Mutating a nanobody against an antibiotic biosynthesis monooxygenase

Target, antibiotic biosynthesis monooxygenase from Actinomycetes: MSVVVVATLTPQPGKLQQILDAFALVAPKVHDEPGCELYAAHRSANHVVIIERWSEAADLAAHAAGTPMTQLNALLRGLQSEPTDVTVLENVPFGDPLKGTIQ

Starting nanobody, numbered sequentially along the chain: EVQLVESGGGLVQTGDSLRLSCAASGSSSVFFWVAWFRQAPGKQRELVARVDIGGNTRYADFAKVRFTISRDTAKQTVYLQMSSLRPEDTAVYYCAVGEVVEEYWGQGTQVTVSS

Here is the predicted structure of the unmutated complex.
Amino acid sequence: MSVVVVATLTPQPGKLQQILDAFALVAPKVHDEPGCELYAAHRSANHVVIIERWSEAADLAAHAAGTPMTQLNALLRGLQSEPTDVTVLENVPFGDPLKGTIQ
Amino acid sequence: EVQLVESGGGLVQTGDSLRLSCAASGSSSVFFWVAWFRQAPGKQRELVARVDIGGNTRYADFAKVRFTISRDTAKQTVYLQMSSLRPEDTAVYYCAVGEVVEEYWGQGTQVTVSS
Repeated sequence: MSVVVVATLTPQPGKLQQILDAFALVAPKVHDEPGCELYAAHRSANHVVIIERWSEAADLAAHAAGTPMTQLNALLRGLQSEPTDVTVLENVPFGDPLKGTIQ
Repeated sequence: EVQLVESGGGLVQTGDSLRLSCAASGSSSVFFWVAWFRQAPGKQRELVARVDIGGNTRYADFAKVRFTISRDTAKQTVYLQMSSLRPEDTAVYYCAVGEVVEEYWGQGTQVTVSS
């Protein structure tokens, strides 16, 4: 069963671009990890939000312990005003199978 | 079915340290977060500390300096190291873990801190 993740990063003042730069370096490596179906960075004025989909819970667990995440955590040191907020979700697909699922 | 068993509670003196352990059994599931909660008599259950699978930790204000949560994924065990204990830390301490949808709770271990 696929697993959806919403991760929200809150930058220290003036650090949003440095957070984006860290993801620019690391995201291609995450895309190569087994089971990665979606790893997509988004931003608002004050936050960076990563929306993810993994083919199964074990793939997400391996990602969390994996080398790309270790590198990302090192690059993010000192850039956030609070710890990353991570929500792990099961999709509840209503209606159209494509529109009811993150693409 | 996941079973959580807390241990390490007991009666201690003000200023002592105590390490709580929580062993998970009966599961091959992935836990995406693990946490300790506490409930003092007449009070609502409150978060003490939580750590997600990515290592992001959160602590209640009263715990930030004195308590440390950790997990040993290989042993399926969660720990709470408590230092500089005070009488107001007296409570039943509960271990909790979360899968994607399901949450599981231990039965609790009593910590009593005397003056």

All structures and binding effects described here came from computation, and none is an experimental measurement.

Step 1. The nanobody carrying V30I/T57S outperformed the starting design in silico and became the current lead. In CDR1, V30 had packed against the target's A61, whereas the longer isoleucine also reached A57 and A58 on that helical surface. Position 57 of the binder's CDR2 only grazed target P83 either way. Better coverage of the alanines was the likelier explanation, although the mutations were not separated.

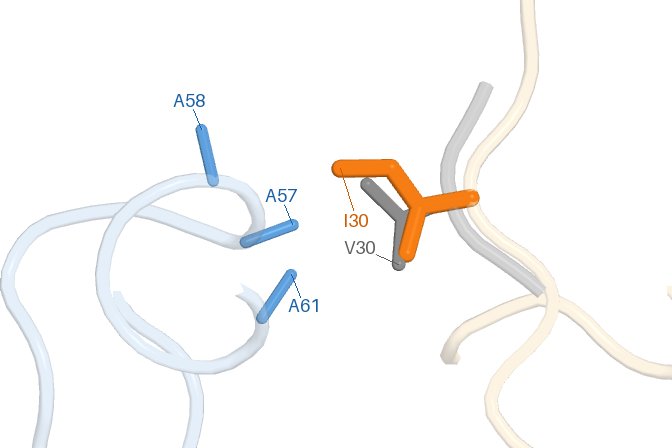
V30I beside target A57, A58 and A61, with the old side chain gray, the new one orange and target residues blue. Each close-up shows one of several predicted models, with close polar atoms joined by dashes; some don't hold up in repeat predictions, and the text doesn't count them.

Step 2. R58K in CDR2 was predicted to be neutral, leaving the current lead unchanged. Arginine had hydrogen-bonded to the backbone of target P83 and rested against D85. Lysine kept the positive charge but made no lasting contact, which suggested that those interactions were dispensable.

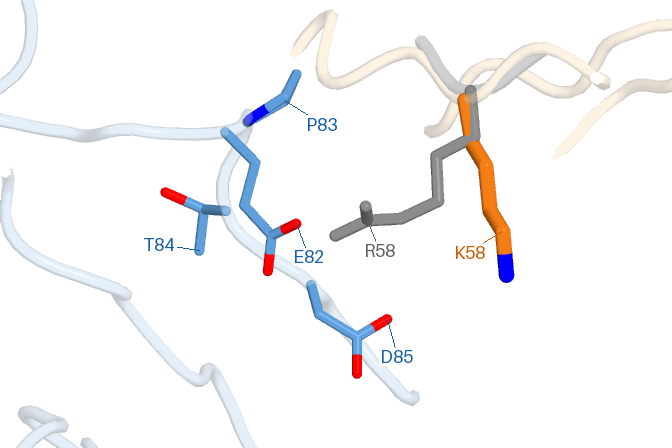
R58K with target E82, P83, T84 and D85.

Step 3. With F32S in CDR1, the nanobody was expected to be a much weaker binder, and the mutation was dropped. The phenylalanine had lain against the target's helical A57 and L60 and strand residue V88. The variant could not be placed reliably, plausibly because a small, polar serine left this hydrophobic patch uncovered.

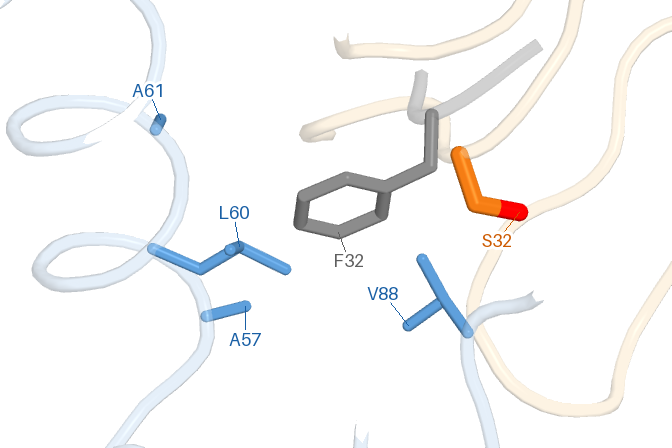
F32S with target A57, L60, A61 and V88.

Step 4. F32P/D52S fell far short of the current lead in silico and was discarded. It removed the same aromatic ring along with a CDR2 aspartate that had touched target V86, and no dependable binding pose emerged. Proline could also have strained the backbone, but the individual effects were unresolved.

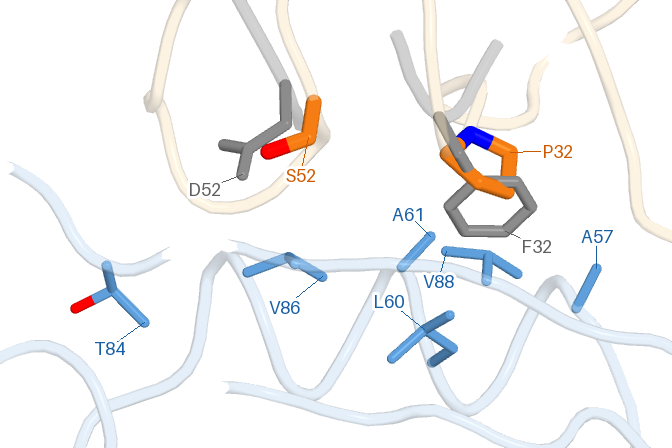
F32P/D52S with target A57, L60, A61, T84, V86 and V88.

Step 5. D52N was predicted to be deleterious and was not kept. Aspartate had packed against V86 on a target strand, while the similarly sized but uncharged asparagine merely brushed T84 and V86. The carboxylate may have helped to shape CDR2, though the contacts did not establish this.

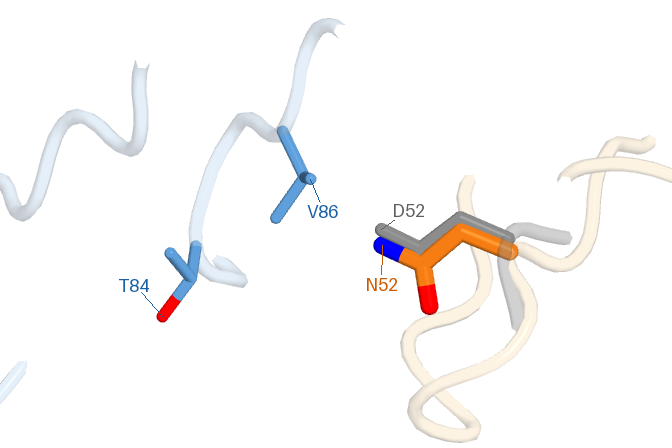
D52N with target T84 and V86.

Step 6. The D52S/S57T variant was predicted to bind more weakly, so the current lead stood. S52 had no persistent contact to replace the one with target V86, and the restored T57 still only skimmed target P83. Together with step 5, this pointed toward the lost aspartate without isolating it.

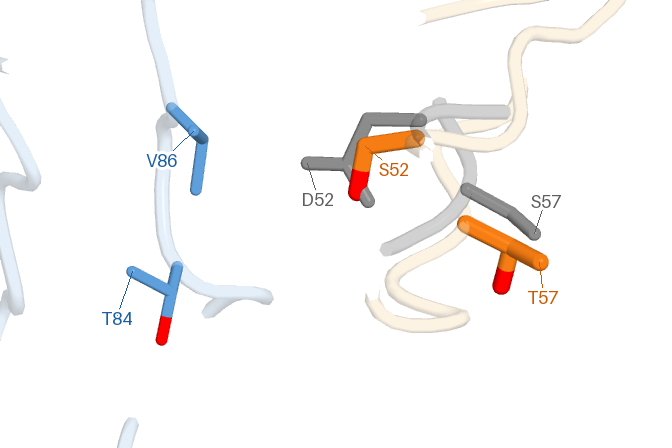
D52S/S57T with target T84 and V86.

Step 7. In CDR3, V101Y was predicted to be strongly deleterious and was set aside. Tyrosine retained the valine's contact with target E90 and added M1, both loop residues, but the binder's V100 lost its packing on target L89. The bulky ring probably shifted its neighbor away from the strand.

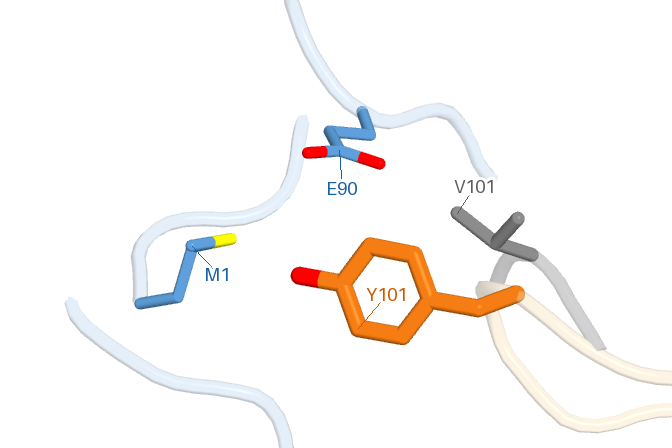
V101Y with target M1 and E90.

Step 8. V100D/V101R was expected to make a far weaker binder and went no further. V100 had nestled among the target's V3, V88, L89 and E90, with V101 also touching E90. The variant's placement was uncertain. Although arginine might in principle pair with E90, an aspartate beside hydrophobic residues and that same glutamate was probably costly.

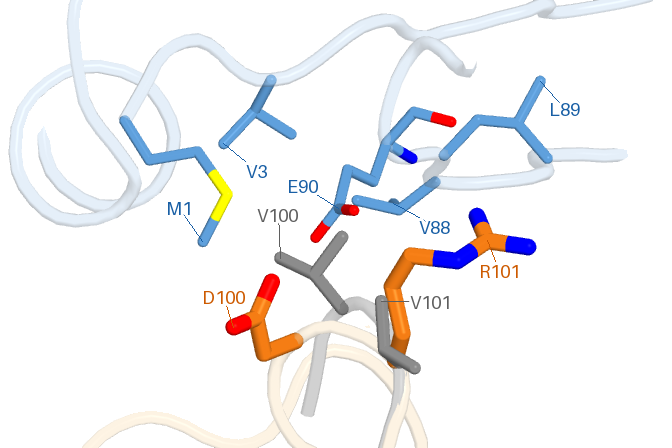
V100D/V101R laid onto the earlier design's pose, with target M1, V3, V88, L89 and E90.

Step 9. F32L/N56T underperformed by a wide margin in silico and was not adopted. Binder F32 had covered target A57, L60 and V88, and N56 in CDR2 had leaned on target T84, but the variant had no trustworthy pose. Leucine may have been a poor substitute for a flat ring despite being hydrophobic, although N56T could also have contributed.

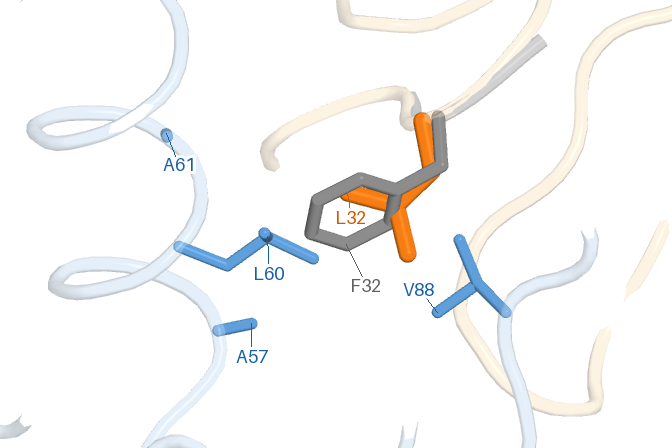
F32L with target A57, L60, A61 and V88.

Step 10. With V100L, the nanobody was predicted to bind much more weakly, and valine stayed. Leucine preserved the contacts with target V3, V88, L89 and E90 and added M1, yet in CDR2 the binder's I53 lost target A64. A slightly larger side chain may have tilted the nanobody, with consequences elsewhere in the interface.

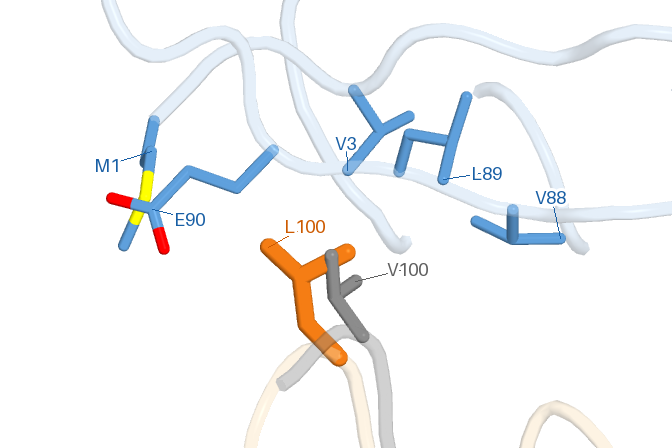
V100L with target M1, V3, V88, L89 and E90.

Step 11. S57P/R58S underperformed in silico and was left behind. Proline grazed target P83 as serine had, S58 gave up the arginine's contacts with P83 and D85, and binder N56 came away from target T84. Since R58K had shed the arginine's contacts without penalty, the cause may instead have been proline's backbone constraint or the lost charge.

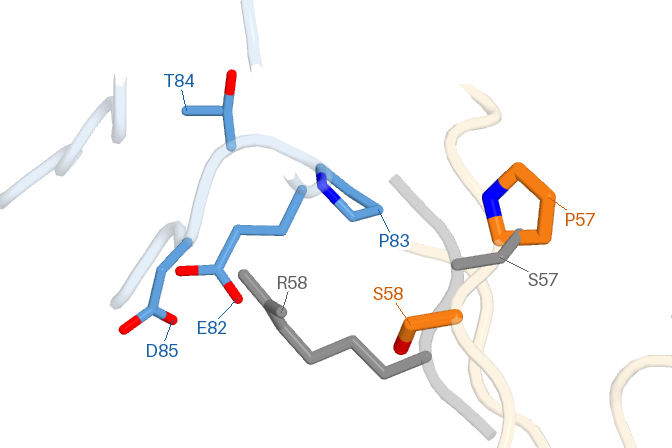
S57P/R58S with target E82, P83, T84 and D85.

Step 12. G54F in CDR2 was expected to give a much stronger binder, and this variant became the current lead. Glycine, lacking a side chain, had made no sustained contact. Phenylalanine packed against the target's helical H63, A64 and M69 and strand residue V86, apparently filling a largely hydrophobic space that had gone unused.

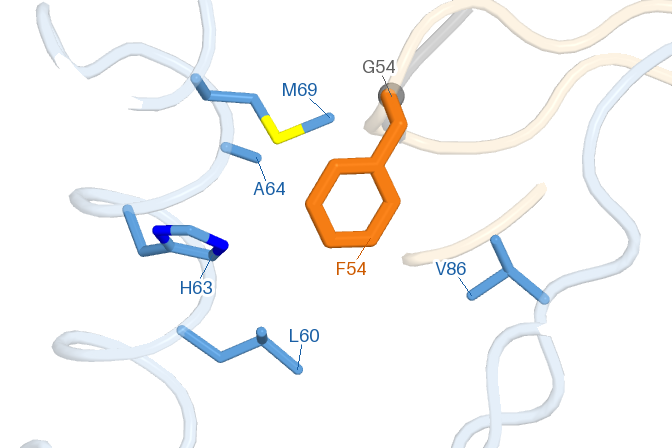
G54F with target L60, H63, A64, M69 and V86.

Step 13. I30T/F54L was predicted to be highly deleterious relative to the new lead and was dropped. The more polar T30 lost target A57 and A58 and scarcely met A61. L54 kept target A64 and V86 but no longer reached H63 or M69, and binder V100 lost target V88. Packing thinned at both mutated sites, so neither could be blamed alone.

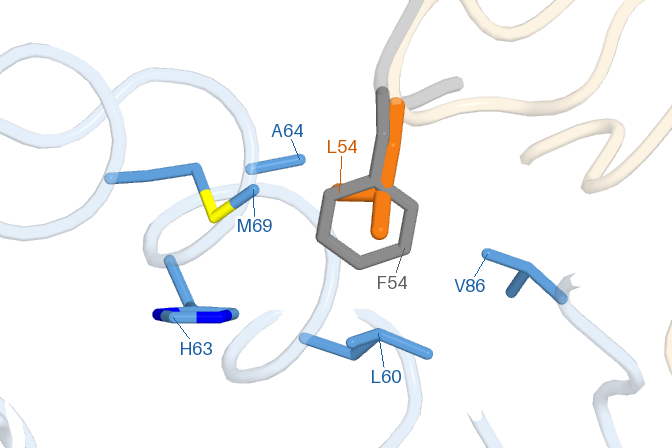
F54L with target L60, H63, A64, M69 and V86.

Step 14. The N56S variant was predicted to bind more weakly and was not retained. Serine exchanged the asparagine's packing on target T84 for a hydrogen bond to its backbone, while binder D52 lost target V86. The new bond apparently did not compensate for looser packing along CDR2.

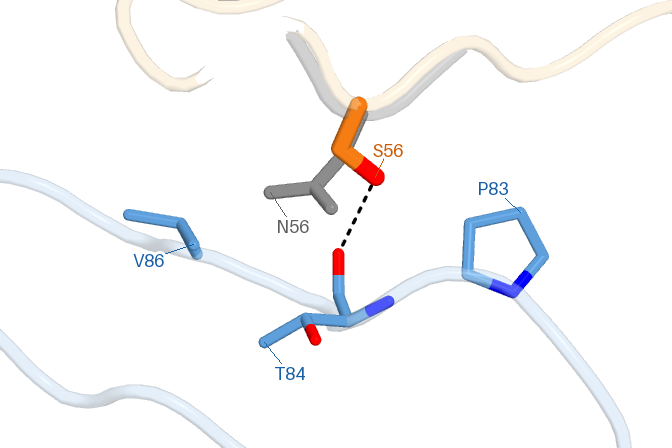
N56S with target P83, T84 and V86.

Step 15. F32Y underperformed the current lead in silico, so phenylalanine remained. Tyrosine still lay against target L60 and V88 but lost A57. Its added hydroxyl probably fitted poorly into this nonpolar site and displaced the ring.

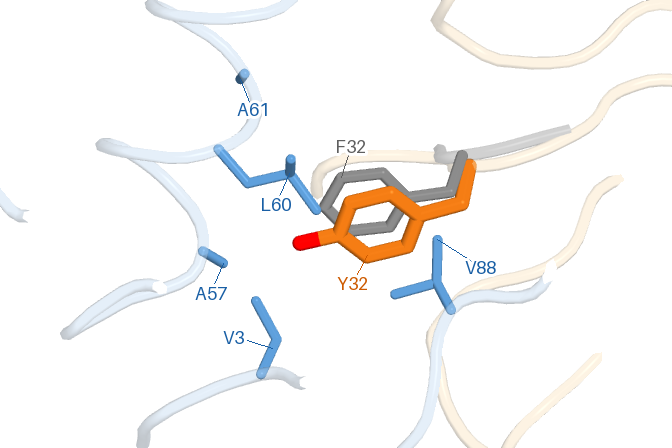
F32Y with target V3, A57, L60, A61 and V88.

Step 16. I53V was predicted to be neutral, and the current lead was kept. Isoleucine had touched target A61 and A64, whereas the shorter valine touched only A64. The A61 contact seemed expendable, perhaps because binder I30 also covered that residue.

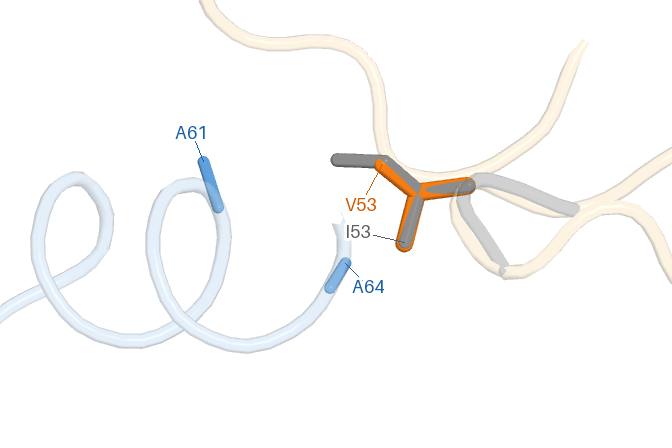
I53V with target A61 and A64.

The best design was the lead from step 12, carrying V30I/G54F/T57S. It was predicted to bind far more tightly than the starting nanobody, with moderate confidence in the modelled interface.

Final sequence: EVQLVESGGGLVQTGDSLRLSCAASGSSSIFFWVAWFRQAPGKQRELVARVDIFGNSRYADFAKVRFTISRDTAKQTVYLQMSSLRPEDTAVYYCAVGEVVEEYWGQGTQVTVSS

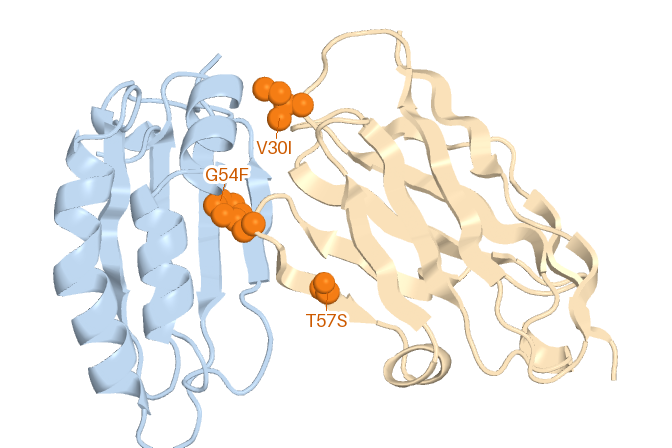
The final complex, with the target pale blue, the binder pale orange and side chains that differ from the start as orange spheres.

Overall, the predictions favored well-fitted hydrophobic side chains across the target's helical and strand surfaces. Phenylalanine was preferred at binder position 54, against target H63, A64, M69 and V86, and at position 32, against A57, L60 and V88. Isoleucine at binder position 30 appeared to suit the target's A57, A58 and A61. In CDR3, compact valines were favored at 100, beside target V3, V88 and L89, and at 101, beside E90.

Elsewhere in CDR2, the predictions favored keeping D52 against target V86 and N56 against T84. Position 53 accepted isoleucine or valine. Position 58 tolerated lysine when tested, although arginine formed a salt bridge with target E82 in the final model.

The changes to avoid, by these predictions, were replacing either phenylalanine, enlarging either CDR3 valine or making the pair charged, and combining proline at 57 with serine at 58. Extra contacts did not help in variants where existing packing was lost elsewhere.